# Shaping a minibinder against aminopyrimidine aminohydrolase

One glutamate stood out at this site on bacterial aminopyrimidine aminohydrolase. It met the start of the binder's first helix, where exposed backbone NH groups make natural partners for a carboxylate. All structures here were predicted, and computation, not measurement, decided whether a mutation strengthened binding, weakened it or left it alone.

Target sequence: MQNSLSNNLWKINQQLATVCLSHPFVQGIADGTLPHKSFAYYVGQDAFFLKAFARAYSIAAAKSPDWKTFELFHALAGGVKEELQLHQNYAAAWGVNLETITPGFSTRRYTDFLLATAWSNNIGAIAAAMTPCMRLYAFLGQQLATPEIPEHQYSEWIRTYSSQDFEHLTQKLEKVIDSYADNTQEAESTYCYAMLCERDFFQAAWEMASVNRVEE

Starting binder, 63 residues: MRFFFFLILLILRKSDGPSTREAKRRARRLAREFASMGPGADPADRRRIREEIKRIVRRIKRS

Backbone model:
Amino acid sequence: MQNSLSNNLWKINQQLATVCLSHPFVQGIADGTLPHKSFAYYVGQDAFFLKAFARAYSIAAAKSPDWKTFELFHALAGGVKEELQLHQNYAAAWGVNLETITPGFSTRRYTDFLLATAWSNNIGAIAAAMTPCMRLYAFLGQQLATPEIPEHQYSEWIRTYSSQDFEHLTQKLEKVIDSYADNTQEAESTYCYAMLCERDFFQAAWEMASVNRVEE
Amino acid sequence: MRFFFFLILLILRKSDGPSTREAKRRARRLAREFASMGPGADPADRRRIREEIKRIVRRIKRS
């Protein structure tokens, strides 16, 4: 097993990854029983997350110390921006009007964290903040795909995150951590916080906004 | 779904001229069709469209 910083960051978060795997939201995706309402809420809140993610990648591009890393983050920012355009169609297919919803508490906490980290830190710390949404999802997708991906309304979630291409992109971000995160304590704090934000994002979708203090 | 991931993969592929641009346009059209399929859509149609997107993306050279 590799002794990289990114590998260690993932290892120290294995208990939280297991909590996410056993979470009712994720288990409902696994067996196809997740209530439609919970998934629709999740889809709607992800539009706000994607906007922040695209902006964080844009900031990382501007801060990149070499052209190759600049090109990576610039392309990722563009890709997330295009994914956001698809998201309107997806949200509509699940009965969500993105123009009538607002970010929930857990969503705003996560997006504020991402943007604050991106503005105040080097690209190593930015990658540490942004990798859990890839590495955790790759882990969950791969676990739920074993021994096979079941056929139900959430199968494409599992298929997407268990894919080899998703794993390869995750590894590219982990390489940025390994190359540029020069403060191990900062990277740990950042990565662990992002992992907590991911758990709470699932929890908010499971409970919906009314449990976590709604914005009215 | 946080990412469909199709368009991120597409952007990470090199753009090498008119045939690549046309392939990317087709992949984008298919990705929109895929995203518009609701929970009641036929799983076989979902798989067919996903596989066609994947074939297009894989034919375009990685950057």

That glutamate was the target's E83. Just ahead of helix 1, the binder's M1 lay against target Y90, W157 and Y161, its R2 formed salt bridges with target D46 and E198, and its F3 sat among target L50, F53 and V80. Each variant was built on and compared with the baseline, meaning the best design up to that point.

## The loop after helix 2 and the start of helix 1

P39L gave a far worse binder in the prediction. The binder's P39, in the loop after helix 2, had rested against target H36 and W94. With leucine there, the binder could not be placed reliably, leaving no new contacts to inspect. Proline restricts the backbone and fits well against aromatic rings, and either property may have been missed.

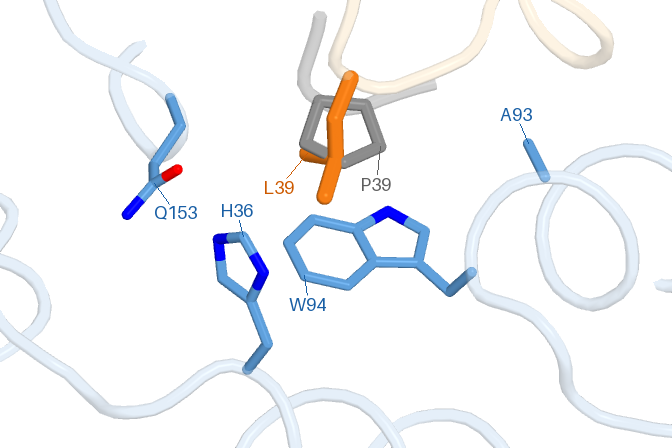
P39L is shown near target H36, A93, W94 and Q153, with the old side chain gray, the new one orange and target residues blue. The close-ups each come from a single predicted structure, whose polar contacts are dashed; some don't hold up in repeat predictions, and the text doesn't count them.

With F6L+S19A, the target was expected to be held more tightly. In helix 1, the binder's F6 had offered only a backbone hydrogen bond to target E83; leucine kept it and also nestled against target G79 and V80. The binder's F3 gained a backbone hydrogen bond to E83, and its F4 traded target Y90 for T160. Binder position 19 had no steady contact before or after.

A smaller, branched side chain may have fitted better against the target helix, although alanine could also have helped by stabilizing helix 2. Neither mutation was tested alone, and both entered the baseline.

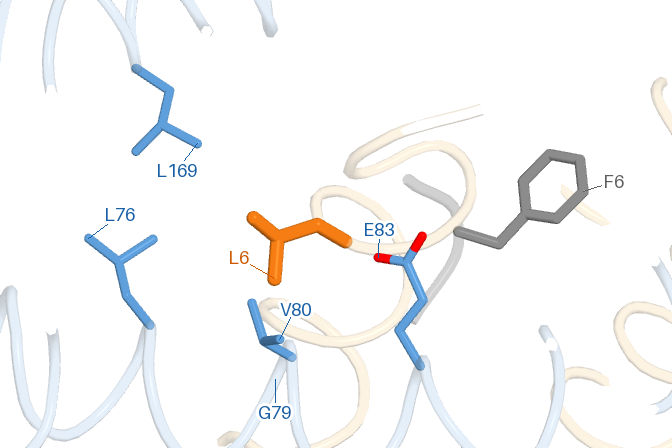
F6L is shown beside target L76, G79, V80, E83 and L169, with the old binder laid onto the new pose.

## Helices 2 and 3 and the N-terminal pocket

F34Y+R47N brought predicted binding down from the baseline. At binder position 34, tyrosine leaned on target E156 just as phenylalanine had. In helix 3, the binder's R47 had formed a salt bridge with target E151, whereas the shorter, neutral asparagine found no steady partner. The binder's M1 also lost target Y90, while its A35 gained contact with target L86 and a backbone hydrogen bond to Y90. The lost charge pair was a plausible cause, but the mutations were not separated. Both were dropped.

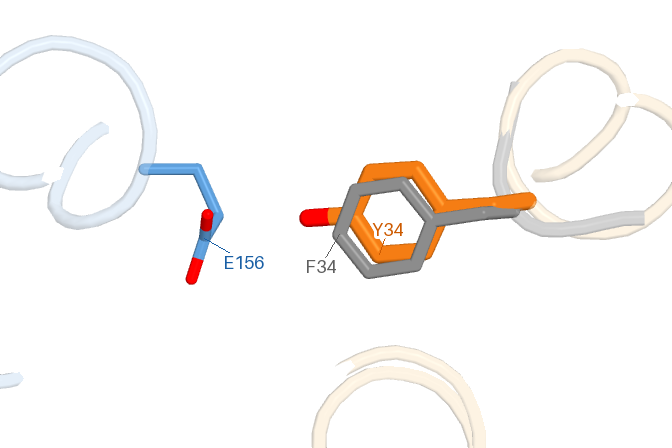
F34Y is shown next to target E156.

A31Y made the design bind about the same, according to the model. Alanine and tyrosine at this helix 2 position both touched target L86. Nearby, the binder's F4 and F5 picked up target Y90, while its A35 moved from Y90 to L86. There seemed to be room for a ring but little reward for it, so A31 stayed.

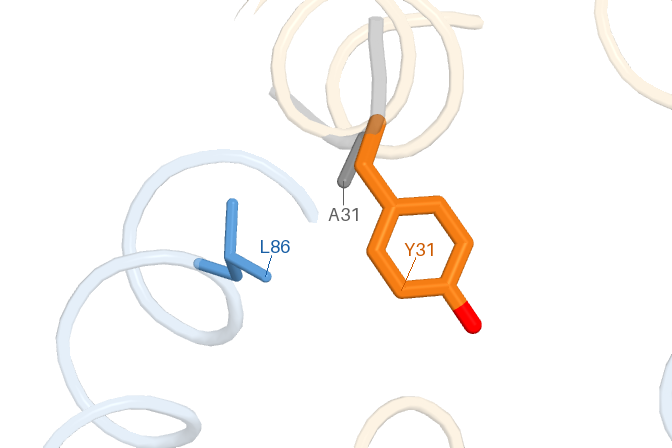
A31Y is shown next to target L86.

Introduced into the baseline, F3Y roughly preserved predicted binding. The binder's F3 had occupied a pocket lined by target F49, L50, F53, Y57, V80, C133 and M134. Tyrosine hydrogen-bonded to Y57 and reached target F166, but gave up F49 and L50. Among other shifts, the binder's L6 lost its backbone bond to target E83. Burying a hydroxyl means stripping it of water, so the new bond may only have covered these costs. F3 was retained.

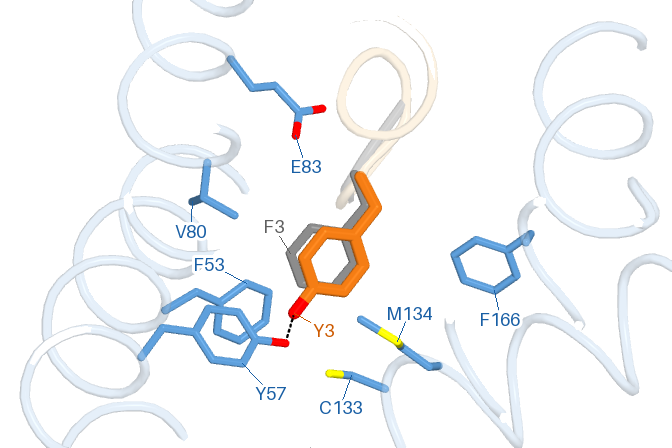
F3Y is shown among target F53, Y57, V80, E83, C133, M134 and F166.

The model suggested that A35L+R50Q left affinity far lower than before. The binder's A35 had sat against target Y90, and its R50 had formed a salt bridge with target E156, despite the like charge of target R159 nearby. No trustworthy arrangement of the complex emerged for the variant. Leucine may have crowded a spot suited to alanine, removing the charge may have cost a useful attraction, or both. The pair was discarded.

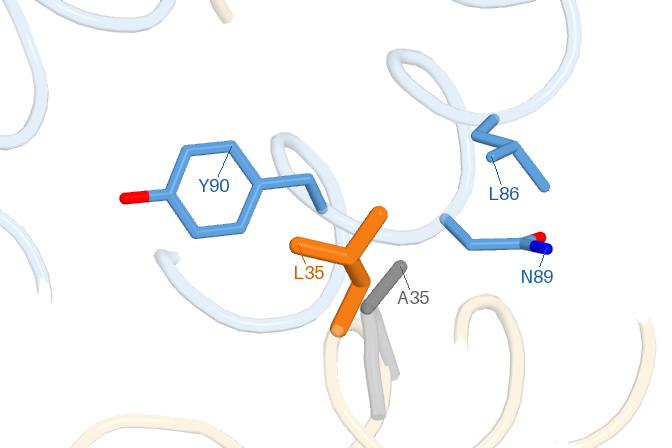
A35L is shown near target L86, N89 and Y90.

S36R+R48G produced essentially no change in computed binding. The binder's S36, in helix 2, had only grazed target N89 and A93, and arginine made fuller contact with N89. Binder position 48 had no lasting target contact as either residue. Glycine tends to destabilize helices and might have masked a small gain, or both mutations may have mattered little. Neither was kept.

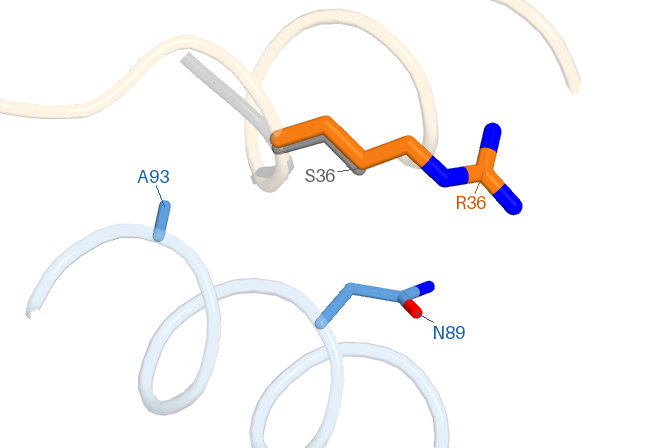
S36R is shown near target N89 and A93.

## The loops and the side of helix 1

With D16N, the binder was predicted to hold the target more tightly. Neither aspartate nor asparagine at this loop position touched the target steadily, so the contacts did not explain the gain. Removing a negative charge might have suited a site rich in acidic residues, or asparagine might have favored the loop's shape. D16N joined F6L+S19A in the baseline.

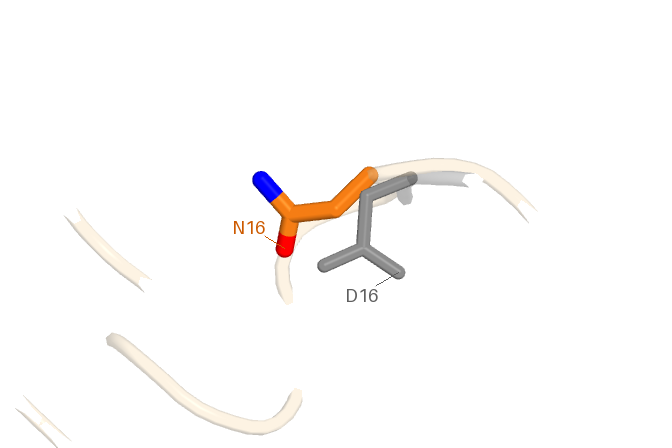
D16N is shown on the binder, with no target residue close enough to be drawn.

R13E+P39S sent modelled binding far below the baseline. The binder's R13, in helix 1, had touched target G78 and formed a salt bridge with target E82, while its P39 had lain against target H36 and W94. The variant had no dependable bound structure. Glutamate could have turned attraction to E82 into repulsion, but the earlier P39L result suggested that losing proline might have been enough alone.

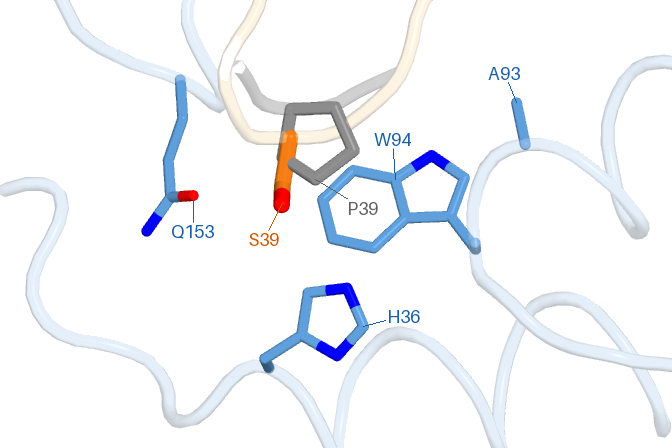
P39S is shown near target H36, A93, W94 and Q153.

L7M made the design bind much as before in the prediction. Leucine and methionine both covered target D165, F166 and L169. In the starting model, the binder's F5 had covered this patch and L7 had faced target E82, E83 and L86, so helix 1 now sat differently. The patch apparently accepted either medium-sized hydrophobic side chain, and L7 stayed.

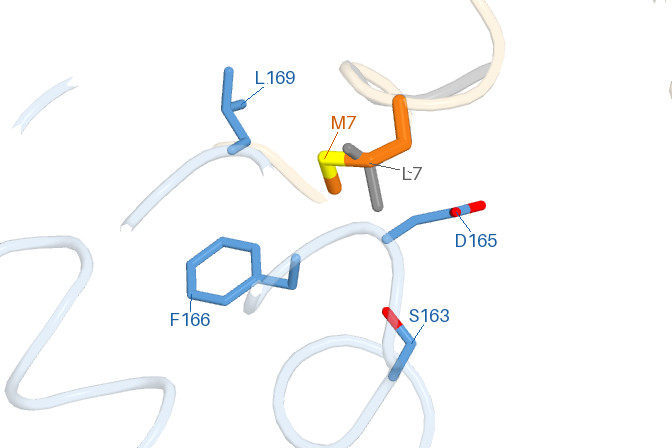
L7M is shown beside target S163, D165, F166 and L169.

Built into the baseline, M1I+P39W greatly loosened predicted binding. The binder's M1 had lain against target Y90, W157 and Y161, with a backbone hydrogen bond to target D46. The variant's placement was too uncertain to show what became of these contacts or those of P39. Branched isoleucine may have fitted poorly where flexible methionine had threaded in. However, every variant lacking P39 had fared far worse, whether the replacement was small or bulky, making proline's loss the common suspect.

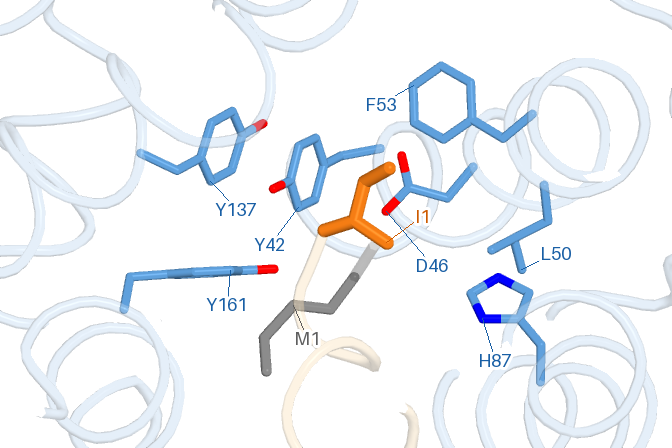
M1I is shown among target Y42, D46, L50, F53, H87, Y137 and Y161.

## Along the target helix that carries E83

The calculations indicated that S36Y left affinity far lower than before. Where the binder's serine had merely brushed the target, tyrosine pressed against target N89 and hydrogen-bonded to it. The binder's F5 also gained a backbone bond to target E83. These added contacts did not account for the loss. Since arginine had been tolerated here alongside R48G, size alone was an unlikely reason, though a rigid ring may have been harder to accommodate.

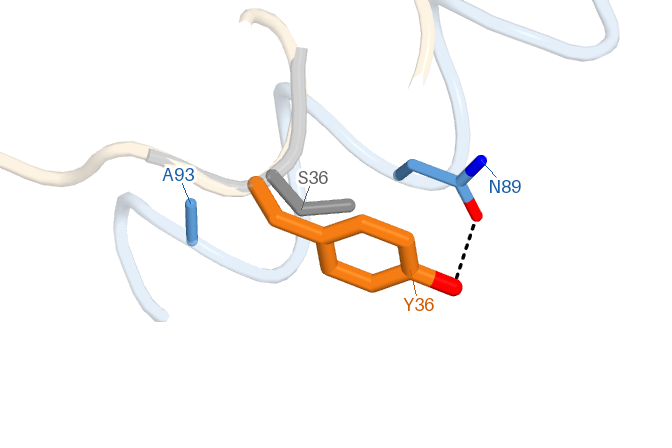
S36Y is shown near target N89 and A93.

L9N yielded a far worse predicted binder. The binder's L9, in helix 1, had spanned target E82, E83 and L86. Asparagine still touched E82 and hydrogen-bonded to the backbone of target G79, but let go of E83 and L86. The salt bridge from the binder's R28 to E82 also disappeared. Leucine can cover both another leucine and the nonpolar stems of glutamates, which a short polar side chain probably could not match.

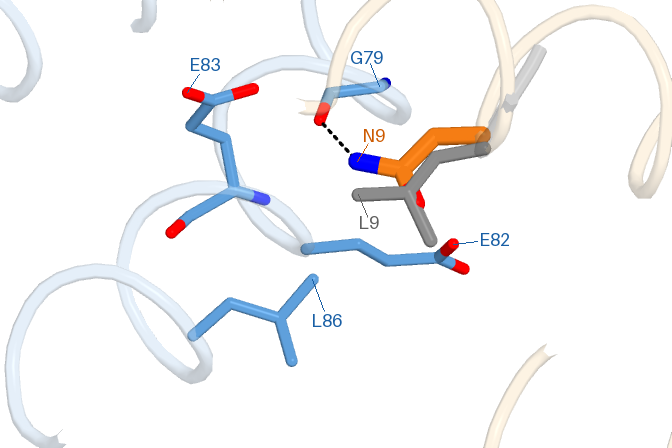
L9N is shown beside target G79, E82, E83 and L86.

With L7M+R32Q, the target was expected to be held more weakly. The binder's M7 kept leucine's partners, and in helix 2 its Q32 touched target L86 as arginine had. Because L7M alone had been neutral on this baseline, R32Q was the likelier cause. The unchanged contacts offered no explanation, but the lost positive charge may have mattered near an acidic surface.

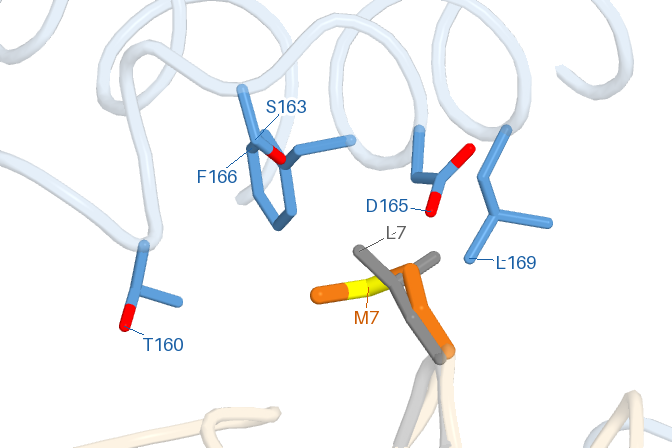
L7M is shown near target T160, S163, D165, F166 and L169.

R32E took computed binding far down from the baseline. Glutamate kept arginine's contact with target L86, while the binder's F5 gained a backbone bond to target E83 and its R28 a hydrogen bond to target Q85. Charge fitted the outcome better than contacts did: positive arginine fared best, neutral glutamine (with L7M) worse, and negative glutamate far worse. That order suggested longer-range electrostatics, perhaps involving target E82 and E83.

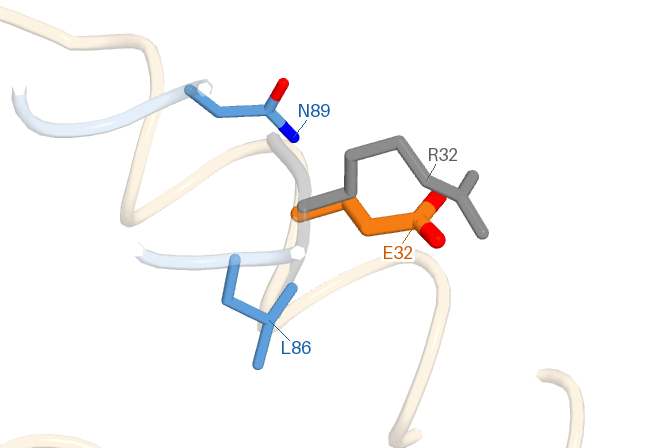
R32E is shown near target L86 and N89.

## The whole interface

The best design carried F6L+S19A+D16N and was predicted to bind far better than the starting binder.

Final sequence: MRFFFLLILLILRKSNGPATREAKRRARRLAREFASMGPGADPADRRRIREEIKRIVRRIKRS

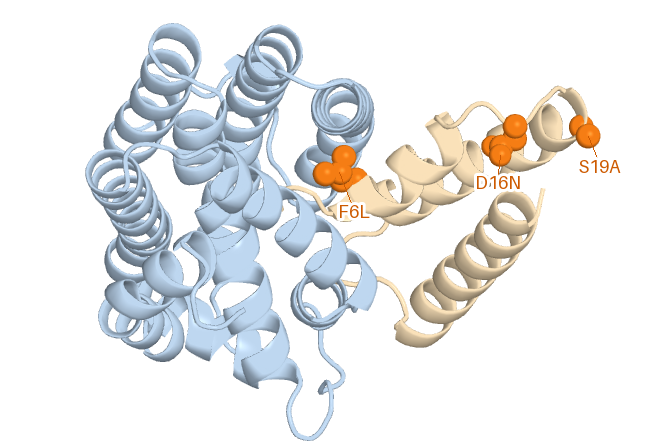
The final complex is shown with the target pale blue, the binder pale orange and the side chains changed by F6L+S19A+D16N as orange spheres.

The predictions favored a binder whose N-terminus filled the pocket, with M1 against aromatic residues, R2 paired with target D46 and E198, and an aromatic ring at position 3. R2 was never varied, so its role rested on contacts alone. Helix 1 offered its backbone to target E83 and did best with leucine at 6 (tested only with S19A), leucine or methionine at 7, and leucine at 9.

Elsewhere on the binder, the predictions favored asparagine over aspartate at 16, arginine at 32, and proline at 39 against target H36 and W94. Support for a small residue at 35 and arginines at 13, 47 and 50 came only from paired mutations. The predictions argued against replacing P39 or placing an acid at 32, and against asparagine at 9 or tyrosine at 36, even though each of those two side chains brought a new hydrogen bond.